# Nanobody substitutions against a Campylobacter DUF302 protein

The target, a DUF302 domain-containing protein from Campylobacter: MFEHSKLAKEVNLEMRDTVVVAFGAPKAGTPLMQCEPSIALELPLKMVIYKDNDSKTVVAYRDIKDIAKSYGANCDEVVNKLSAAQSNFFKAITK

The starting nanobody: QVQLQESGGGLVQAGGSLRLSCAASGTILSNKVMGWYRQAPGKEREFVATILTERIALYADSVKGRFTISRDNAKNTVYLQMNSLKPEDTAVYYCAVIDLGKGDLPFSPLYWGQGTQVTVSS

Co-folded model of the target and the binder:
């Protein structure tokens, strides 16, 4: 877990409350990296949780389908599986 | 060993409030991701709330605005304040330590409490 706002304070900078949570396992990520080695730069998959200007909690993540498209990765079966896993994880914490 | 002890459940009328407590031994909760889950009869256990940092918590949509998760580090205890209770909130409520590590499910509970019954009558 990366607490960006806490780290910013250590260098005397202020920012909104912000944390990044990494999620993933070798069983999920390995088939994708086998298909497209360069996509390893984007793994593990992540979410950001932050407070907006109204102090409401926002959750954001990038769908692996969009990431794979930007890499030109032709790995649809693996990508669709991971995209479904992202969606299920998101529903478990935000619904 | 890590042990989690829930308390504060009971019978309450719709519109009422309860505060659940989860006291821990064998670990320091301030360094952990903690969560509350619930299970109604005949249903799967479902996510209710998690506290990620002192200032950031996440909630299931069905409880957002009514429930508040918090912690008291001095007492090594996590709380769930439940307001505006509805009959559909009736369930056994479980406290859990959540793994953010390299496991197959990053938000997989590692340790569960015993559960405390909450019953909301109409």
């Amino acid at each position: 877990m990366f607490e960006h706002s806490k780290l910013a304070k250590e260098v005397n900078l202020e920012m909104r409350d912000t944390v990044v949570v990494a999620f993933g396992a070798p069983k999920a990520g390995t088939p994708l990296m086998q298909c497209e080695p360069s996509i390893a730069l984007e793994l593990p998959l992540k979410m950001v949780i932050y407070k907006d200007n109204d102090s409401k909690t926002v959750v954001a993540y990038r769908d692996i389908k969009d990431i794979a498209k930007s890499y030109g990765a032709n790995c649809d079966e693996v990508v669709n599986k991971l995209s479904a896993a992202q969606s299920n994880f998101f529903k478990a914490i935000t619904k | 060993q890590v042990q989690l002890q829930e308390s504060g459940g009971g019978l309450v009328q719709a519109g009422g409030s309860l505060r659940l407590s989860c006291a821990a031994s064998g670990t320091i909760l301030s360094n952990k991701v903690m969560g509350w889950y619930r299970q109604a009869p005949g249903k799967e256990r479902e996510f209710v709330a998690t506290i990620l940092t002192e200032r950031i918590a996440l909630y299931a949509d069905s409880v957002k605005g009514r429930f508040t998760i918090s912690r008291d580090n001095a007492k090594n205890t996590v709380y769930l304040q439940m307001n505006s209770l509805k009959p559909e909130d009736t369930a056994v409520y479980y406290c859990a330590v959540i793994d953010l590590g390299k496991g197959d499910l990053p938000f997989s509970p590692l340790y569960w409490g015993q559960g405390t019954q909450v019953t909301v009558s109409s």

The site combines strand residues V19, V21, F23 and I49 with helix residues F89, A92 and I93, and has the charged D17 at one edge. The binder's CDR2 starts against the strands, while its CDR3 reaches toward F23 and F89.

All structures and binding effects here are model predictions, not experimental findings. Numbering is sequential along each chain, rather than by an antibody scheme. Each step changes several binder residues in the parent sequence, the best design so far, so individual causes can only be inferred.

## CDR2 and the target's strands

Q: Step 1 makes K32→Q, L52→F and F107→I. What happens?

A: Predicted affinity rises, and this becomes the parent sequence. Binder L52 touches target I49, whereas the larger F52 spans I49 and I93, plausibly covering more hydrophobic surface. Q32 grazes target M1, and I107 makes less contact than F107. The pose shifts, letting framework Y37 hydrogen-bond to the backbone of target A92.

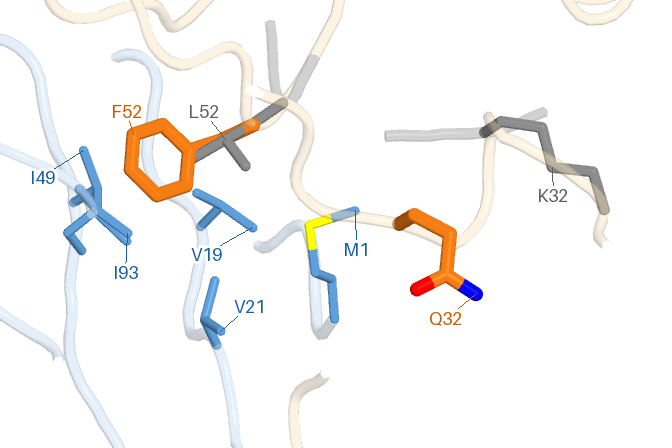
L52→F and K32→Q near target M1, I49 and I93, with old side chains gray, new ones orange and target residues blue. Only one of the repeated predictions is pictured each time, with dashes for its possible hydrogen bonds; a bond that most other predictions lack is treated as absent in the text.

Q: How do F52→L and R55→D fare in step 2?

A: Predicted affinity falls sharply. Binder R55 forms a salt bridge with target D17, so D55 probably turns attraction into repulsion. L52 also gives up target I93, and the pose shifts.

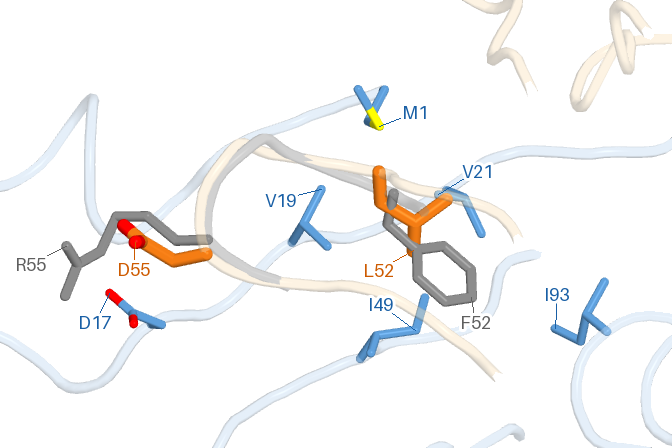
F52→L and R55→D near target D17, I49 and I93.

Q: What follows from F52→I, L100→I and P106→V in step 3?

A: The variant comes out behind in the prediction. All are hydrophobic, but their shapes seem to fit less well. I52 loses target I93, and V106 loses target A85. I100 keeps target V21 but drops F23, F89 and a backbone hydrogen bond with G24.

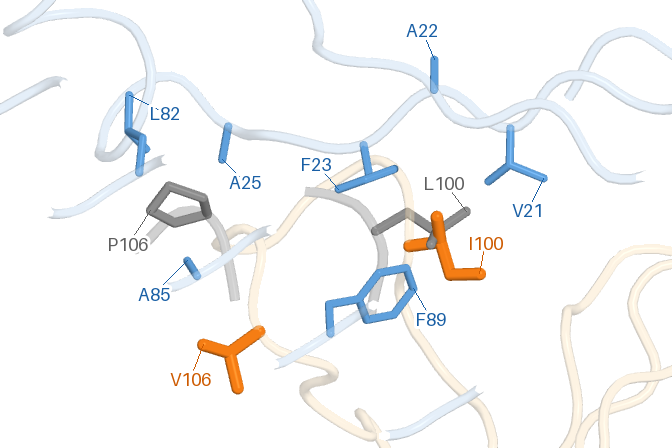
L100→I and P106→V near target V21, F23, A85 and F89.

Q: Step 4 tries L58→N, L105→M and S108→T. What is the result?

A: Predicted affinity is about the same, and the parent sequence stays. In CDR2, N58 trades contact with target V59 and T94 for a hydrogen bond to the I93 backbone, perhaps an even exchange. Neither M105 nor T108 steadily touches the target.

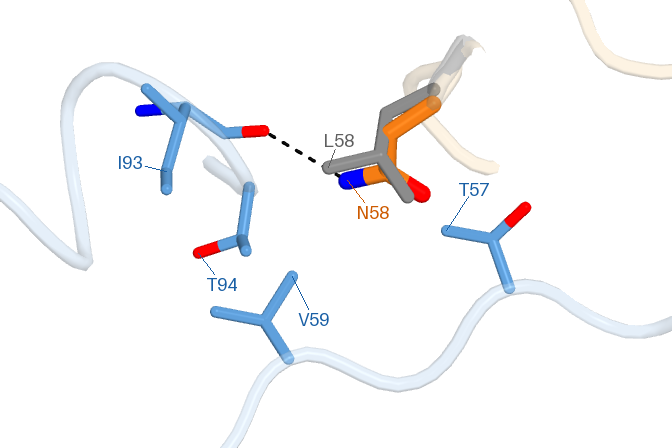
L58→N near target T57, V59, I93 and T94.

Q: What about F52→L, P106→A and I107→R in step 5?

A: The variant is expected to be a much weaker binder. The model cannot place it reliably, so its contacts are unknown. It removes the ring bridging target I49 and I93, and may bring a charge near the nonpolar A85 and F89.

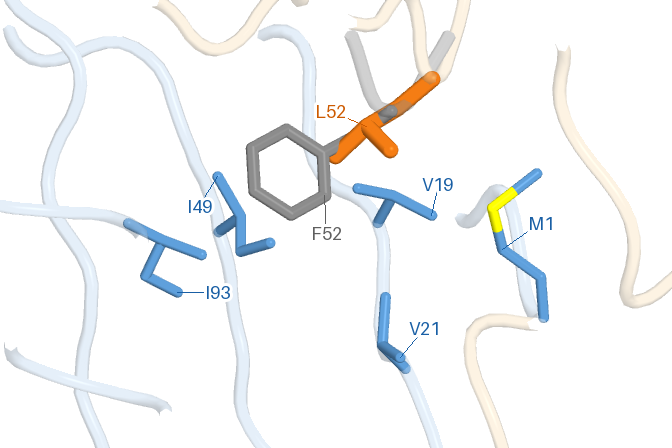
F52→L near target V21, I49 and I93.

## CDR3 and the target's helices

Q: Step 6 pairs L58→I with G103→F. How does it compare?

A: Predicted affinity is higher, and both substitutions carry forward. Binder G103 only brushes target A25. F103 lies against target F23, A85, N88 and F89 and makes a backbone hydrogen bond with G24. That added burial is the likelier benefit, since I58 keeps target T57 and T94 but loses V59.

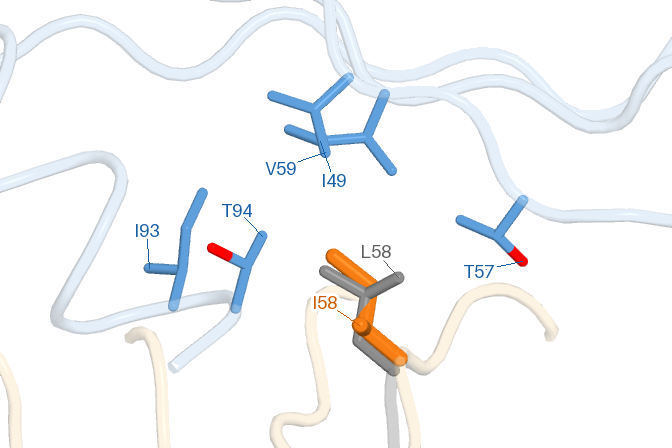
L58→I near target T57, V59 and T94.

Q: What do F52→D, I98→Y and D104→S do in step 7?

A: They are expected to hurt badly, and no dependable pose emerges. D52 would put a charge against hydrophobic target V21, I49 and I93. Y98 adds bulk where I98 meets target F89 and A92, while S104 replaces a residue that hydrogen-bonds to the backbone of target K27.

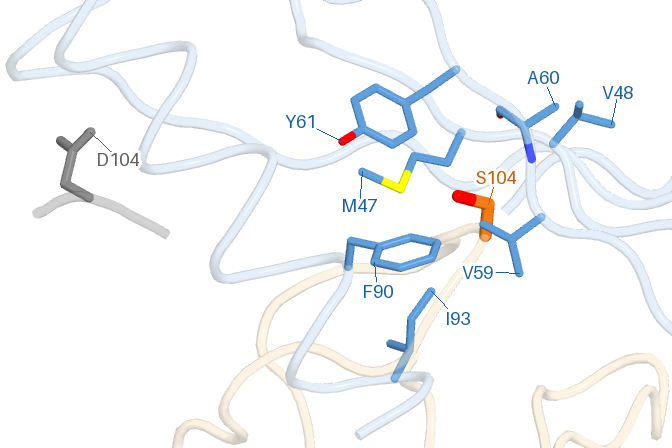
D104→S, with the variant laid onto the parent's pose and target residues including M47, V59, F90 and I93 drawn.

Q: Step 8 introduces G101→E, L105→P, S108→L and P109→A. What happens?

A: It comes out ahead in the prediction and becomes the parent sequence. Binder S108 has no steady partner, but L108 reaches target F23, N88 and F89, extending the nonpolar contact. P105 meets target A28, K81 and L82 and may stiffen the loop. E101 and A109 contribute little direct contact.

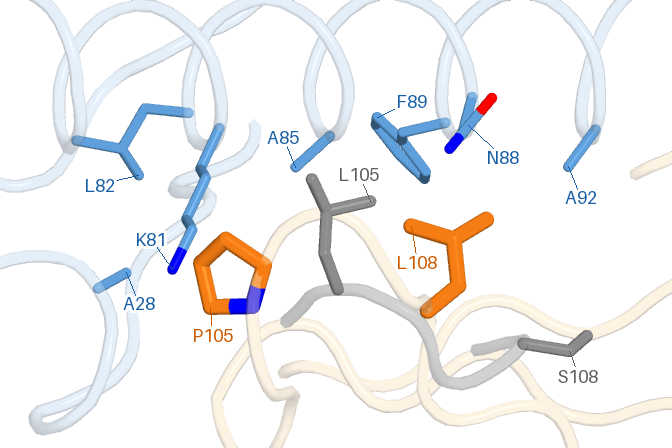
L105→P and S108→L near target A28, K81, L82, N88 and F89.

Q: How does step 9, R55→I with L100→P, turn out?

A: Predicted affinity is lower. Uncharged I55 cannot keep the salt bridge to target D17, a likely cost. P100 retains the backbone bond with target G24 but exchanges F89 for V21.

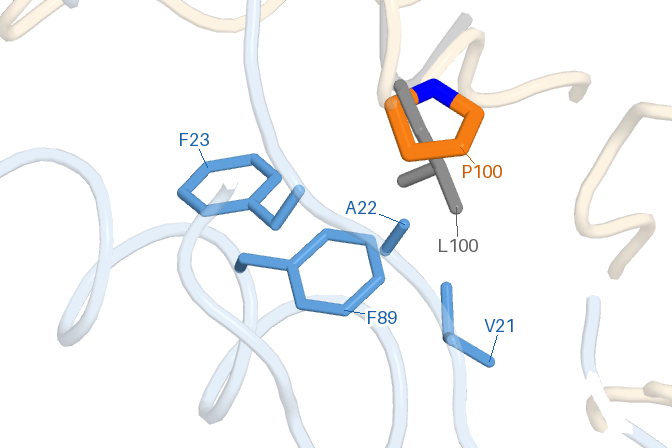
L100→P near target V21, F23 and F89.

Q: What comes of K102→N, I107→S and L110→K in step 10?

A: Predicted affinity rises, making this the new parent sequence. K102 skims target A25, while N102 rests against P26. Binder positions 107 and 110 have no steady partner before or after, so polar residues may suit them. Nearby contacts rearrange, and the cause is unclear.

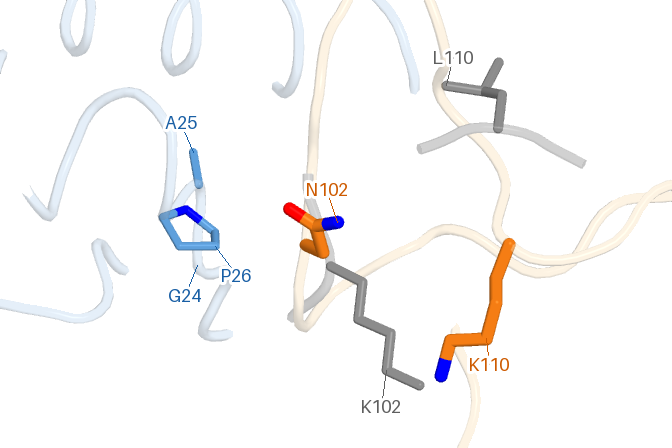
K102→N and L110→K, with target G24, A25 and P26.

## The surface around target I93

Q: Step 11 makes T50→V, F52→H and E101→S. What is the effect?

A: Predicted affinity falls steeply, and the binder's placement is uncertain. Valine lacks the hydroxyl that lets T50 hydrogen-bond to the backbone of target I93. The more polar H52 probably suits target M1, I49 and I93 poorly.

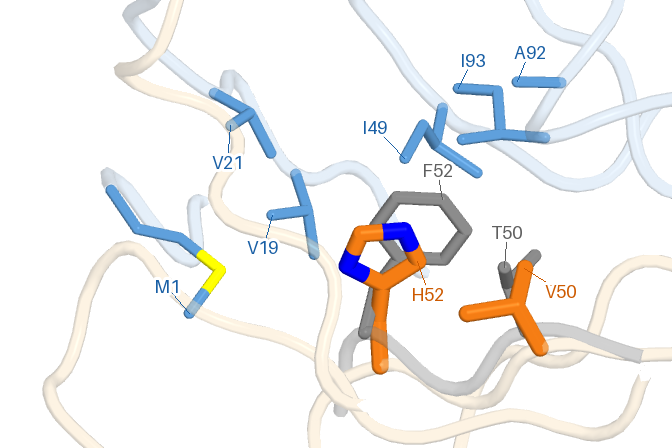
F52→H and T50→V near target M1, I49, A92 and I93.

Q: How do T50→Y, R55→K, I98→L and E101→Q compare in step 12?

A: They come out far behind in the prediction. Y50 bonds to the backbone of target A92 instead of I93, and binder Y37 loses its own bond there. K55 stays positive yet loses the salt bridge to target D17, suggesting that arginine's geometry matters. L98 loses a faint contact with target F89, and Q101 changes little.

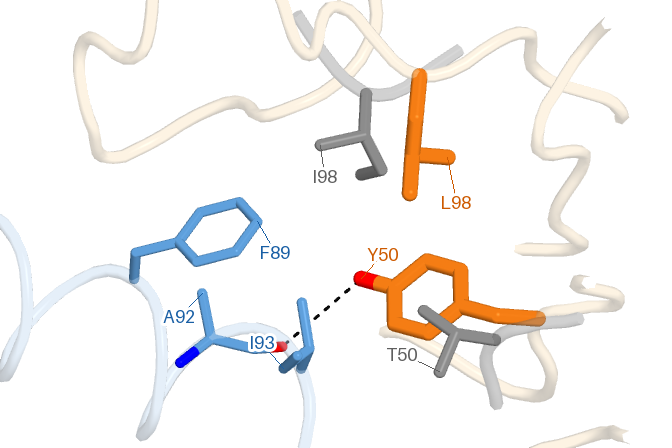
T50→Y and I98→L near target F89, A92 and I93.

Q: What happens with V33→W, T50→M and I58→Y in step 13?

A: The variant is expected to be a weaker binder. In CDR1, W33 leaves target M1 for V21, M47, I49 and I93, while Y58 swaps I49 for F90. However, M50 loses the hydrogen bond to target I93 and the pose shifts, perhaps to accommodate the bulk.

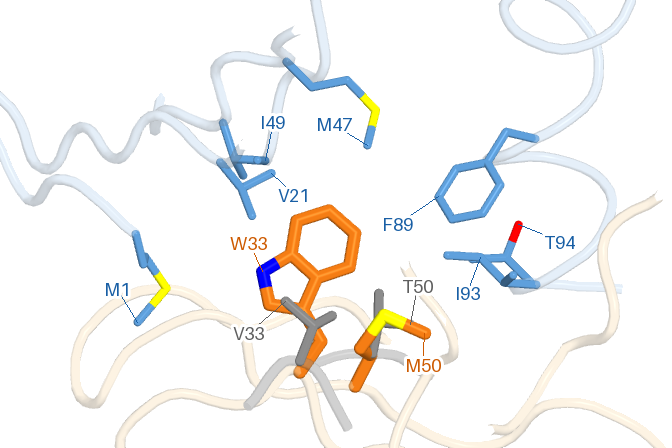
V33→W and T50→M near target V21, M47, I49 and I93.

Q: Step 14 combines I58→M, I98→F and E101→G. How does it fare?

A: Predicted affinity is lower. F98 touches more than I98 does, reaching target F89, A92 and I93, but M58 loses target I49 and binder N102 loses P26. The ring or the flexible G101 may unsettle CDR3.

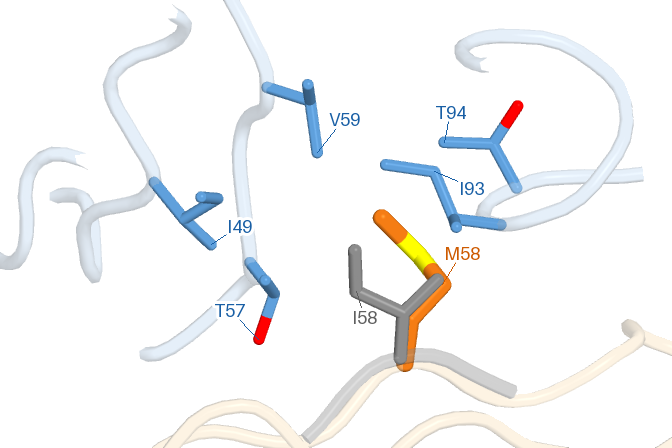
I58→M near target I49, T57 and T94.

## CDR3 and the target's G24–K27 segment

Q: What do I98→F and F103→Y bring in step 15?

A: Predicted affinity drops a long way. F98 again adds contact, but Y103 leaves target N88, F89 and A92 and hydrogen-bonds to the backbone of F23 and G24. Its hydroxyl may favor a different placement of the loop, as binder N102 and D104 lose target P26 and K27.

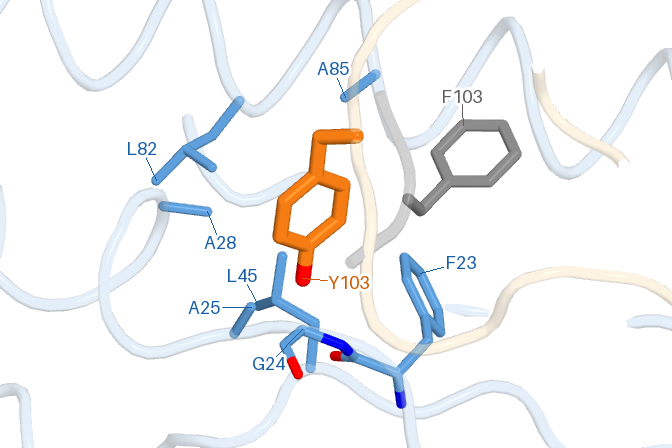
F103→Y near target F23, G24, L82 and A85.

Q: Step 16 tries N102→T, D104→E and L108→M. What results?

A: These substitutions are expected to hurt greatly. Binder D104 forms a salt bridge with target K27, which the longer E104 loses despite having the same charge. T102 loses target P26, while M108 keeps A92. The loop seems to need a precise fit here.

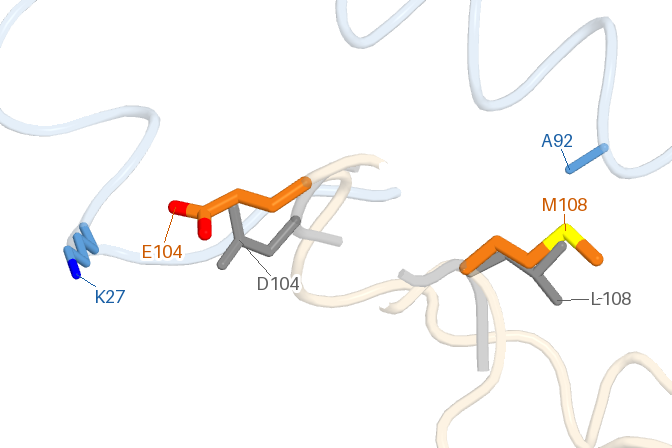
L108→M and D104→E, with target K27 and A92.

Q: How does step 17, with Q32→E, F52→Y, L100→F and L108→F, compare?

A: It comes out behind in the prediction. F100 adds target I93 and F108 adds F89, but E32 loses a light touch on M1, and Y52 retains only I49. Tyrosine's hydroxyl may be unwelcome on that nonpolar patch.

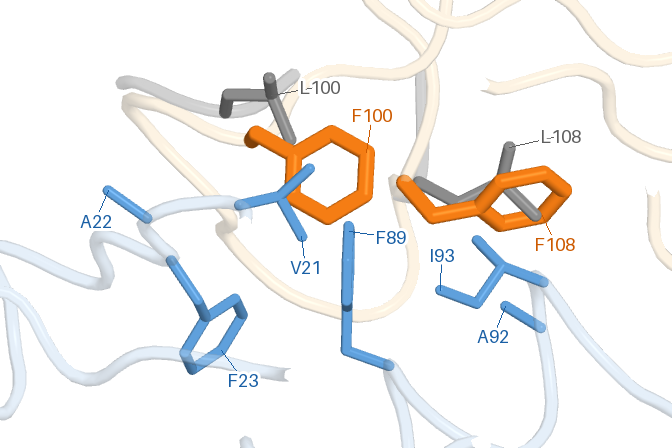
L100→F and L108→F near target V21, F89, A92 and I93.

Q: What follows N31→Q, A57→Q, L100→I and E101→K in step 18?

A: Predicted affinity falls. I100 exchanges target V21 for F23, and Q31 stops brushing M1. Q57 keeps the backbone bond to target T57, and K101 touches as lightly as E101. These small differences do not clearly explain the result.

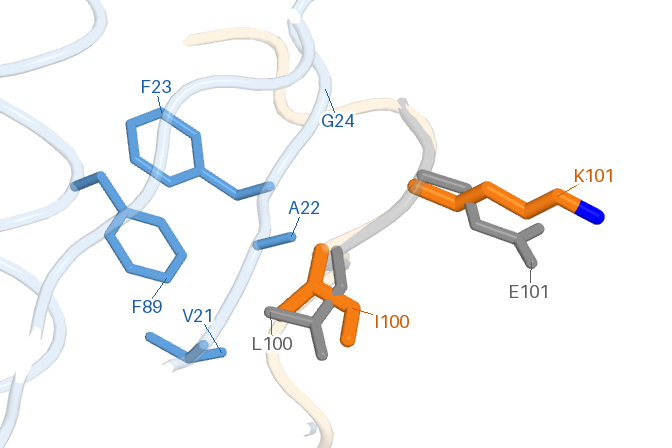
L100→I and E101→K near target V21, F23, G24 and F89.

Q: Step 19 makes F52→I, L100→M, E101→S and D104→T. What happens?

A: Predicted affinity is much lower. M100 keeps leucine's contacts and S101 stays peripheral, but I52 only grazes its neighbors and loses target I93. T104 loses the salt bridge with target K27. Both losses echo earlier steps and probably contribute.

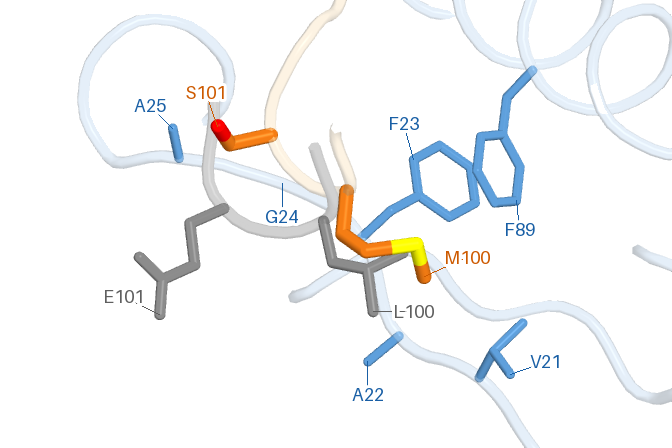
L100→M and E101→S near target V21, F23, G24 and F89.

## The whole interface

The best design is the parent sequence from step 10, which carries the substitutions of steps 1, 6, 8 and 10. Its predicted affinity is far higher than the start's, and its interface is confidently modelled.

Its sequence: QVQLQESGGGLVQAGGSLRLSCAASGTILSNQVMGWYRQAPGKEREFVATIFTERIAIYADSVKGRFTISRDNAKNTVYLQMNSLKPEDTAVYYCAVIDLENFDPPSLAKYWGQGTQVTVSS

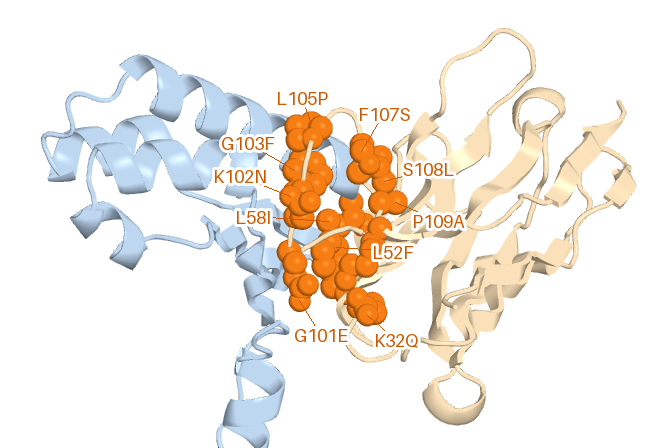
The final complex, with the target pale blue, the binder pale orange and side chains that differ from the start as orange spheres.

The predictions favor well-fitted hydrophobic side chains at the center. Binder F52 spans target M1, I49 and I93, with I56 and I58 also against I49. L100 covers target V21 and F89, F103 lies along N88, F89 and A92, and P105 and L108 extend the helix contact.

They also favor specific polar partners: binder R55 for target D17, D104 for K27, and T50 and Y37 for the backbone of I93 and A92. Binder positions 107 and 110, away from the target, tolerate polar residues.

The predictions argue against smaller or more polar residues at binder position 52, tyrosine at 103, and added bulk at 50 or 98. Variants that replace R55 or D104 all come out behind, even when the charge is kept. Since no substitution is tested alone, these preferences remain inferences.